Editing a nanobody against a Deferribacterales hydrogenase maturation protease

Target sequence: MEVVVFGAGNLLLSDEGLGVHLVKQMNDKYALTDEVEFYDGGTMGILATHKLEESSHVIIVDSLEAEGEAGELRLYKKEDIMLDKIPAKMSPHQIGLQEVLTISELRGKAPDTITFYGVIPESLESSVELSKPVQARLVEIEDMIVAELKELGVDLVYN

Starting nanobody: EVQLQESGGGLVQAGGSLRLSCAASGSISSFNRMGWYRQAPGKQREVVAVINGDDRTKYVDSVKGRFTISRDNAKNTVYLQMNSLKPEDTAVYYCNVRKPKRDGYEEWGKGTLVTVSS

The predicted pose of the binder on its target:
Amino acid sequence: MEVVVFGAGNLLLSDEGLGVHLVKQMNDKYALTDEVEFYDGGTMGILATHKLEESSHVIIVDSLEAEGEAGELRLYKKEDIMLDKIPAKMSPHQIGLQEVLTISELRGKAPDTITFYGVIPESLESSVELSKPVQARLVEIEDMIVAELKELGVDLVYN
Amino acid sequence: EVQLQESGGGLVQAGGSLRLSCAASGSISSFNRMGWYRQAPGKQREVVAVINGDDRTKYVDSVKGRFTISRDNAKNTVYLQMNSLKPEDTAVYYCNVRKPKRDGYEEWGKGTLVTVSS
Repeated sequence: MEVVVFGAGNLLLSDEGLGVHLVKQMNDKYALTDEVEFYDGGTMGILATHKLEESSHVIIVDSLEAEGEAGELRLYKKEDIMLDKIPAKMSPHQIGLQEVLTISELRGKAPDTITFYGVIPESLESSVELSKPVQARLVEIEDMIVAELKELGVDLVYN
Repeated sequence: EVQLQESGGGLVQAGGSLRLSCAASGSISSFNRMGWYRQAPGKQREVVAVINGDDRTKYVDSVKGRFTISRDNAKNTVYLQMNSLKPEDTAVYYCNVRKPKRDGYEEWGKGTLVTVSS
């Protein structure tokens, strides 16, 4: 697989599930292709190291608890992760990402690129619904992911 | 190196069912993607169904709800159950297996013909 779009989080904890919501939505919206997988990582998250090692390019979408406004997008690249610049907050599926990536690099199996789309949640309460500011941001993130895929030579087609 | 052999194709009337099998000469447990593709006369080969190493599946929209991909690692076999067949499903069906791109390994079967008559 050339690219994986990895959504992390818990669908039952409102905005914590935003990554899973987005990848499920994109998986339904776009036609089957050989070059990209929209992967629901659930609460297992990025700690499933074999999934990071399966593709040359990894796109991660997850909630990010940091200071900022609800729905605010924070973008991190592979280099930022290796320098431990992602705040480790709230979600166990973000803990250890730098360590996991470091181990994969030592094994010669790390992806060539990583883009991490972190969104600051408004709500972490029990609900299957996303907050309005997070919903609005996911529309923008989908467009950014489609553009990133196009730069990688992957053209998505609607179902 | 794994060799793939498809079977189960043939002539079937519209509304009928077929089950395609893809027998591998070696273990399929290490592949991260296996799939069925088809090529109708005068058309490009298209992906029909895929199953990944986690047994997650995806289908082209035209076969959703009618076709089911599965695998049996103990038998080193990938299956395609095709129900409610339509004349539009007429094609040569190919099995494919692949490992992560860094490994560069991909194998194709020789194909099995499925003809759906009205």

The site of interest covers the target's N-terminus, the stretch from N27 to D40, residues between T49 and S56, and the K109–D112 loop. Many of its side chains are acidic. Numbering is sequential along each chain and follows no antibody scheme.

All structures and binding changes here are computed, and none is measured. Each mutant is made from and compared with the current lead, initially the starting nanobody, which has no reliable modelled pose.

1. R102S, in CDR3, is expected to give a weaker binder. It swaps a long, positive side chain for a small hydroxyl-bearing one, but neither version docks convincingly, so contacts cannot explain the difference.

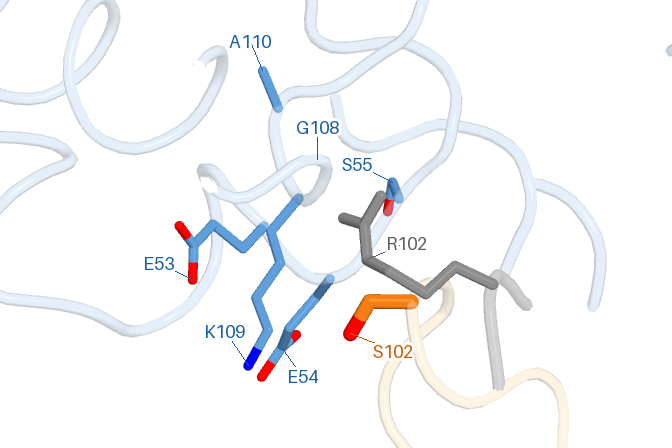
R102S near target E53, S55 and K109, with the old side chain gray, the new one orange and target residues blue. Throughout, dashed lines are the polar contacts of just the one model drawn; the text follows the consensus of the predictions, so the two can differ.

2. D54Y+P100V has a negative predicted effect. CDR2 trades an acid for an aromatic ring and CDR3 loses a rigid proline. The pose remains uncertain, and the two edits cannot be separated.

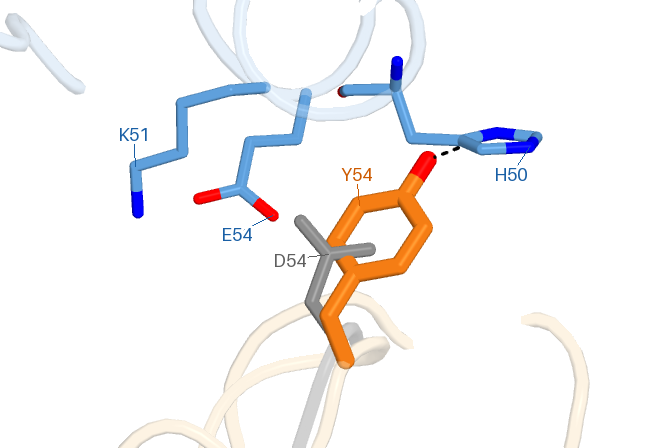
D54Y in an overlay of both designs, with target H50, K51 and E54.

3. V50I is expected to be a stronger binder and becomes the current lead. A credible pose now appears, with this CDR2 isoleucine resting against target L32. The extra methyl group may help cover that hydrophobic side chain in this background.

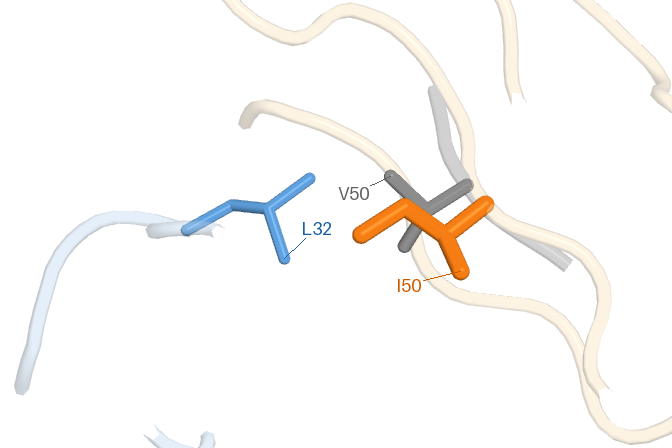
V50I beside target L32.

4. For N52L, in CDR2, the predicted effect is strongly negative. The asparagine hydrogen-bonds to target E37, and with leucine the nanobody has no dependable pose. Leucine is similar in size but cannot donate a side-chain hydrogen bond, which suggests the amide matters.

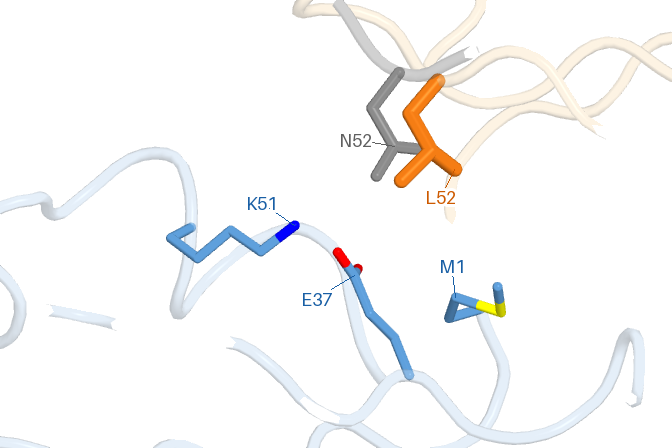
N52L with target M1, E37 and K51.

5. R56Q has a positive predicted effect and is carried forward. At this CDR2 position, both residues lie against target Y39 and hydrogen-bond to the backbone of D40, so the charge seems dispensable. Binder K58 gains contact with target N27, but the local contacts offer no clear explanation.

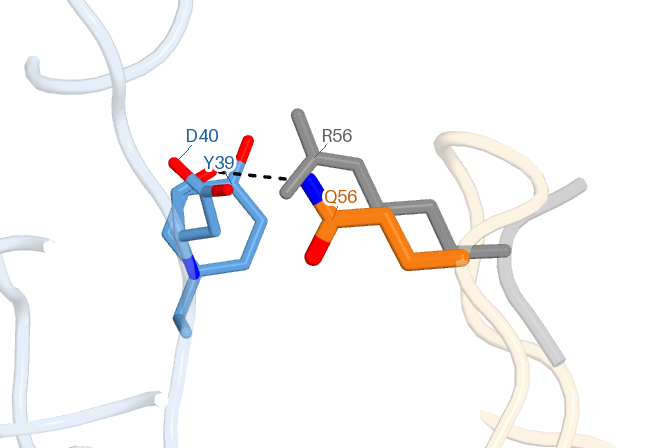
R56Q beside target Y39 and D40.

6. D54E is expected to be a weaker binder. The CDR2 aspartate hydrogen-bonds to target Y39 and H50, whereas glutamate only rests against Y39. Its extra methylene probably misplaces the carboxylate. New hydrogen bonds from binder R102 to the backbone of target E53 and S55 apparently do not compensate.

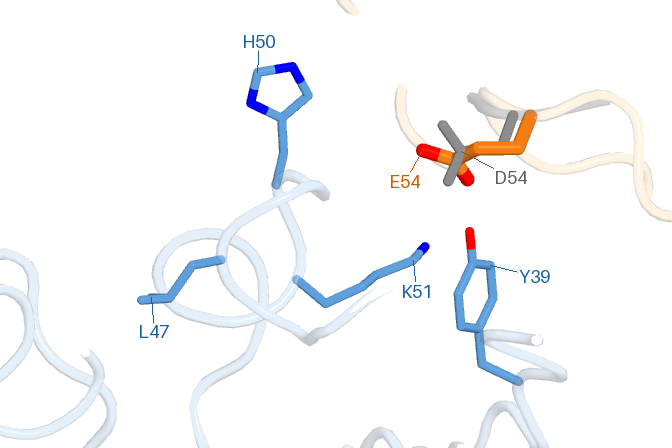
D54E with target Y39, H50 and K51.

7. D54N+R98I is expected to be a stronger binder and takes over as the current lead. Binder N54 keeps the hydrogen bond to target Y39, though not its packing there or the bond to H50. In CDR3, I98 replaces a hydrogen bond to the backbone of target D34 with close contact against M1 and D34.

   Elsewhere, binder F31 meets target H50, binder R33 forms a salt bridge with target E37, and binder K58 loses a hydrogen bond to the target F38 backbone. Neither edit can take the credit alone.

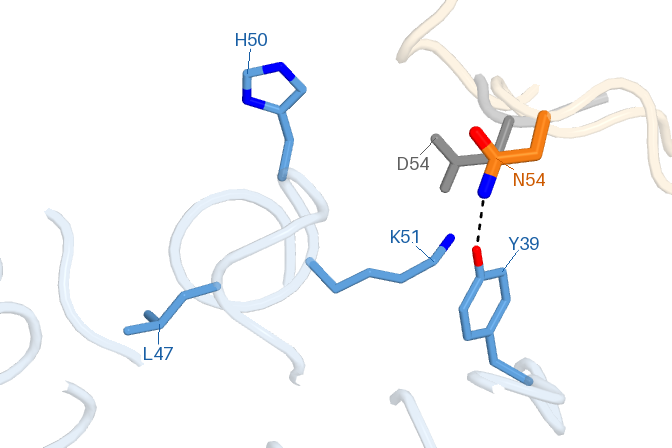
D54N with target Y39, L47, H50 and K51.

8. R33L+K99Y has a strongly negative predicted effect. In the current lead, R33 of CDR1 lies against target M1 and pairs with E37, while K99 of CDR3 makes a main-chain hydrogen bond with M1. The mutant cannot be placed reliably. Leucine cannot form the salt bridge, a plausible cause, though both edits remove a positive charge.

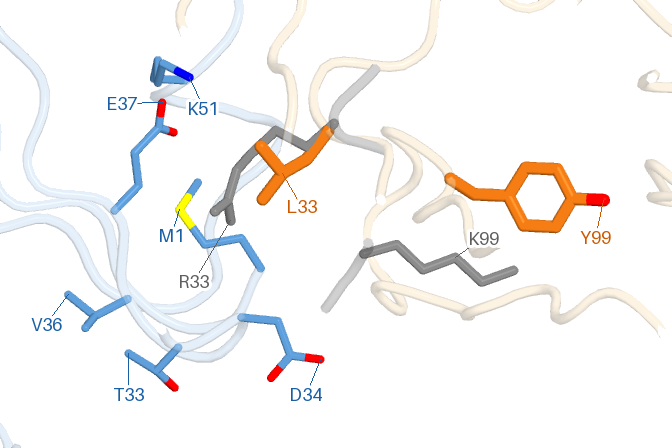
R33L+K99Y overlaid on the current lead's pose, with target M1, D34 and E37.

9. R33K+I98N is expected to be a much weaker binder, and its pose is uncertain. Lysine keeps the charge but may lack arginine's reach toward target E37. Asparagine puts a polar group where isoleucine contacts target M1 and D34. Either could be responsible.

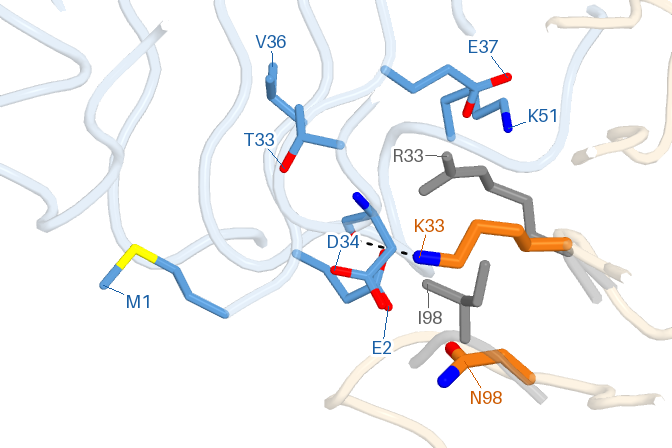
R33K+I98N with target M1, D34 and E37.

10. With F31Y+N52F the predicted effect is strongly negative, and no trustworthy pose remains. F31, in CDR1, gains a hydroxyl on the ring that meets target H50. Position 52 again loses its donor to target E37, consistent with N52L, although the tyrosine may contribute too.

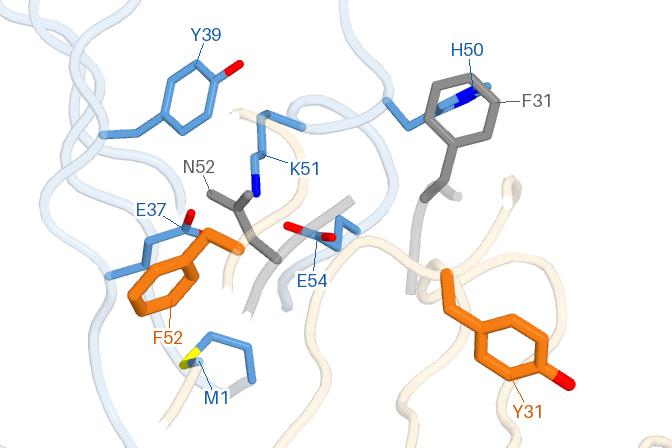
F31Y+N52F with target E37, Y39 and H50.

11. P100A+R102F is expected to be a much weaker binder. In the current lead, P100 sits against target E54, and R102 hydrogen-bonds to the backbone of target E53, K109 and A110. Phenylalanine cannot supply those bonds and alanine may loosen CDR3, either of which could explain the loss of a defined pose.

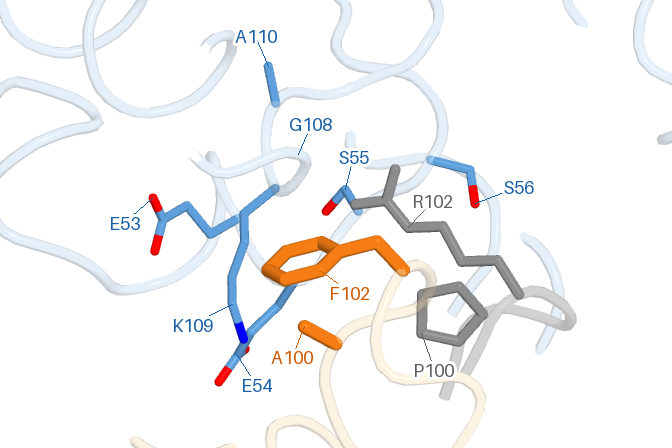
P100A+R102F overlaid on the current lead's pose, with target E53, E54, K109 and A110.

12. R33L+N54D has a strongly negative predicted effect and no settled pose. The edits affect the partners of target E37 and Y39, respectively. Aspartate bonds to Y39 in earlier leads, so suspicion falls on R33L, although it is never tested alone.

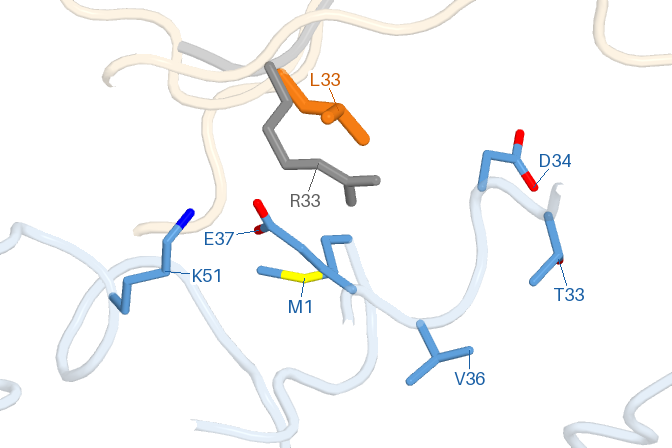
R33L overlaid on the current lead's pose, with target M1, V36 and E37.

13. I50V+Y59F is expected to be a stronger binder and is adopted as the current lead. The restored valine keeps contact with target L32 but gives up D34. Position 59, also in CDR2, only grazes L32 with or without its hydroxyl.

    Binder V60 now reaches target L32, while binder R33 and Q56 gain hydrogen bonds to the backbone of target V36 and D40, respectively. The nanobody may be seated a little differently, and isoleucine is evidently not required in this background.

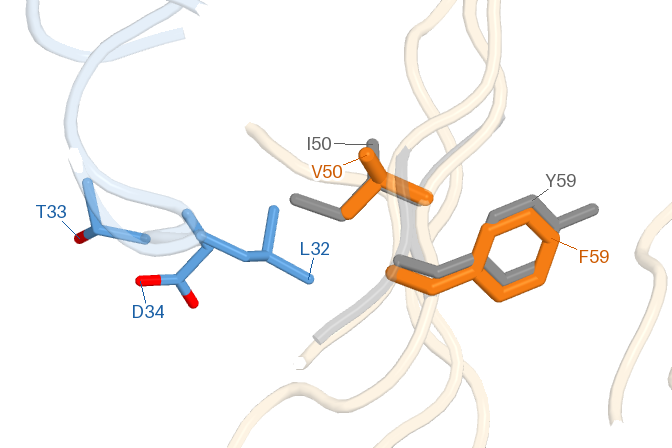
I50V+Y59F with target L32, T33 and D34.

14. For V50H+P100T the predicted effect is strongly negative, with no credible docking. A polar ring replaces the valine against target L32, and threonine replaces the proline against target M1 and E54. Poorer hydrophobic fit and a more flexible CDR3 are both plausible causes.

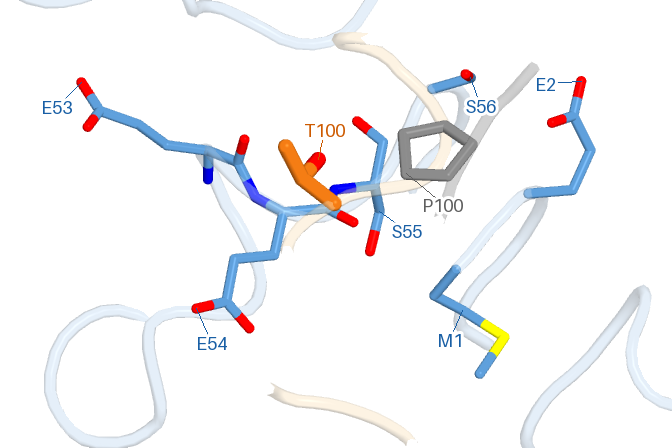
P100T overlaid on the current lead's pose, with target M1, E2 and E54.

15. S29N+N32P, both in CDR1, has a roughly neutral predicted effect, so the current lead stays. Position 29 makes no lasting contact either way. Binder P32 presses against target E54, which the asparagine only brushes, and binder Q56 gains contact with target Y39. These gains may be offset as binder F31 leaves target H50, and R33 and Q56 lose their bonds to the target backbone.

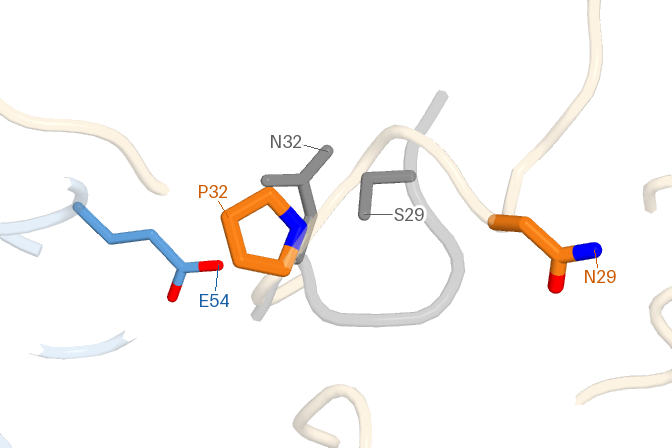
S29N+N32P near target E54.

16. F59W+R102S is expected to be a much weaker binder. Tryptophan, like phenylalanine, hardly reaches target L32. R102 hydrogen-bonds to the backbone of target S55, K109 and A110, contacts S56 and forms a salt bridge with D112, whereas serine merely skims E53. Binder R33 also loses its bond to target V36. The missing R102 network is the likelier cause, in line with the first mutant.

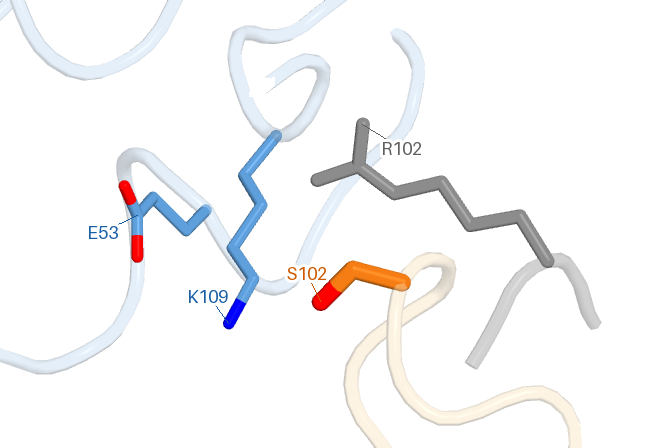
R102S in an overlay of both designs, with target E53 and K109.

17. F31Y+I98R has a strongly negative predicted effect. The tyrosine loses phenylalanine's contact with target H50. R98 gains a salt bridge to target D34 but no longer touches M1. Binder R33 also turns to D34, abandoning target E37 and V36. Binder N32 and N54 gain contact with target E54 and Y39, respectively. The new salt bridges seem a poor trade for the old arrangement, though neither edit is isolated.

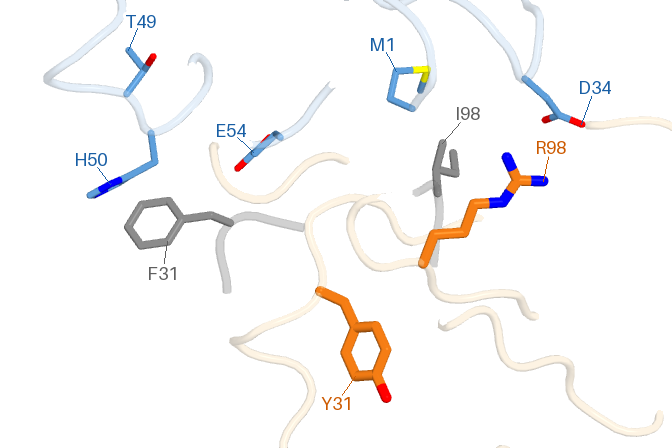
F31Y+I98R with target M1, D34 and H50.

The best design overall is mutant 13, which carries D54N+R56Q+Y59F+R98I relative to the start. It has a confidently modelled interface and is expected to be a much stronger binder than the starting nanobody.

Final sequence: EVQLQESGGGLVQAGGSLRLSCAASGSISSFNRMGWYRQAPGKQREVVAVINGNDQTKFVDSVKGRFTISRDNAKNTVYLQMNSLKPEDTAVYYCNVIKPKRDGYEEWGKGTLVTVSS

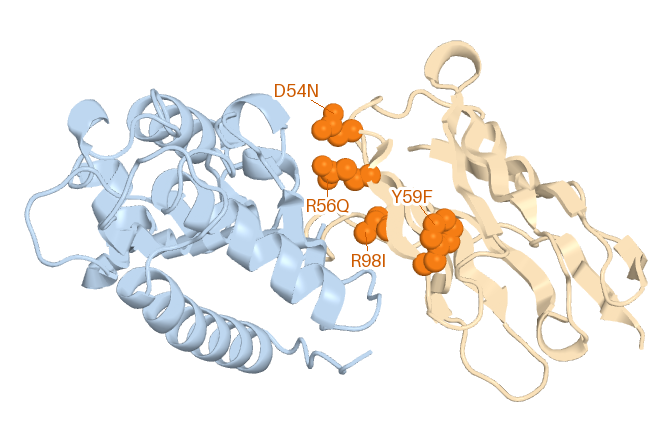
The final complex, with the target pale blue, the binder pale orange and side chains that differ from the start as orange spheres.

The predictions favor a binder that brings well-placed hydrogen-bond donors and positive charges to this acidic surface. Target E37 is served by arginine at binder position 33 and asparagine at 52, and the target's K109–D112 loop by arginine at 102. A short polar side chain at 54 suits target Y39, and glutamine at 56 suffices for the D40 backbone. Binder K58 with target N27, K101 with target E35, and framework Y37 with target D34 also contribute contacts, but are never edited.

The favored nonpolar contacts are valine or isoleucine at binder position 50, joined by framework V47 and V60, around target L32. Binder I98 and P100 cover target M1, and F31 meets target H50.

The predictions argue against a hydrophobic residue at 52, glutamate at 54 and serine at 102. Replacing F31, R33, I98 or P100 also looks unfavorable, though that evidence comes only from paired edits. Extra positive charge is not automatically helpful on this target, since both improvements that edit an arginine remove it.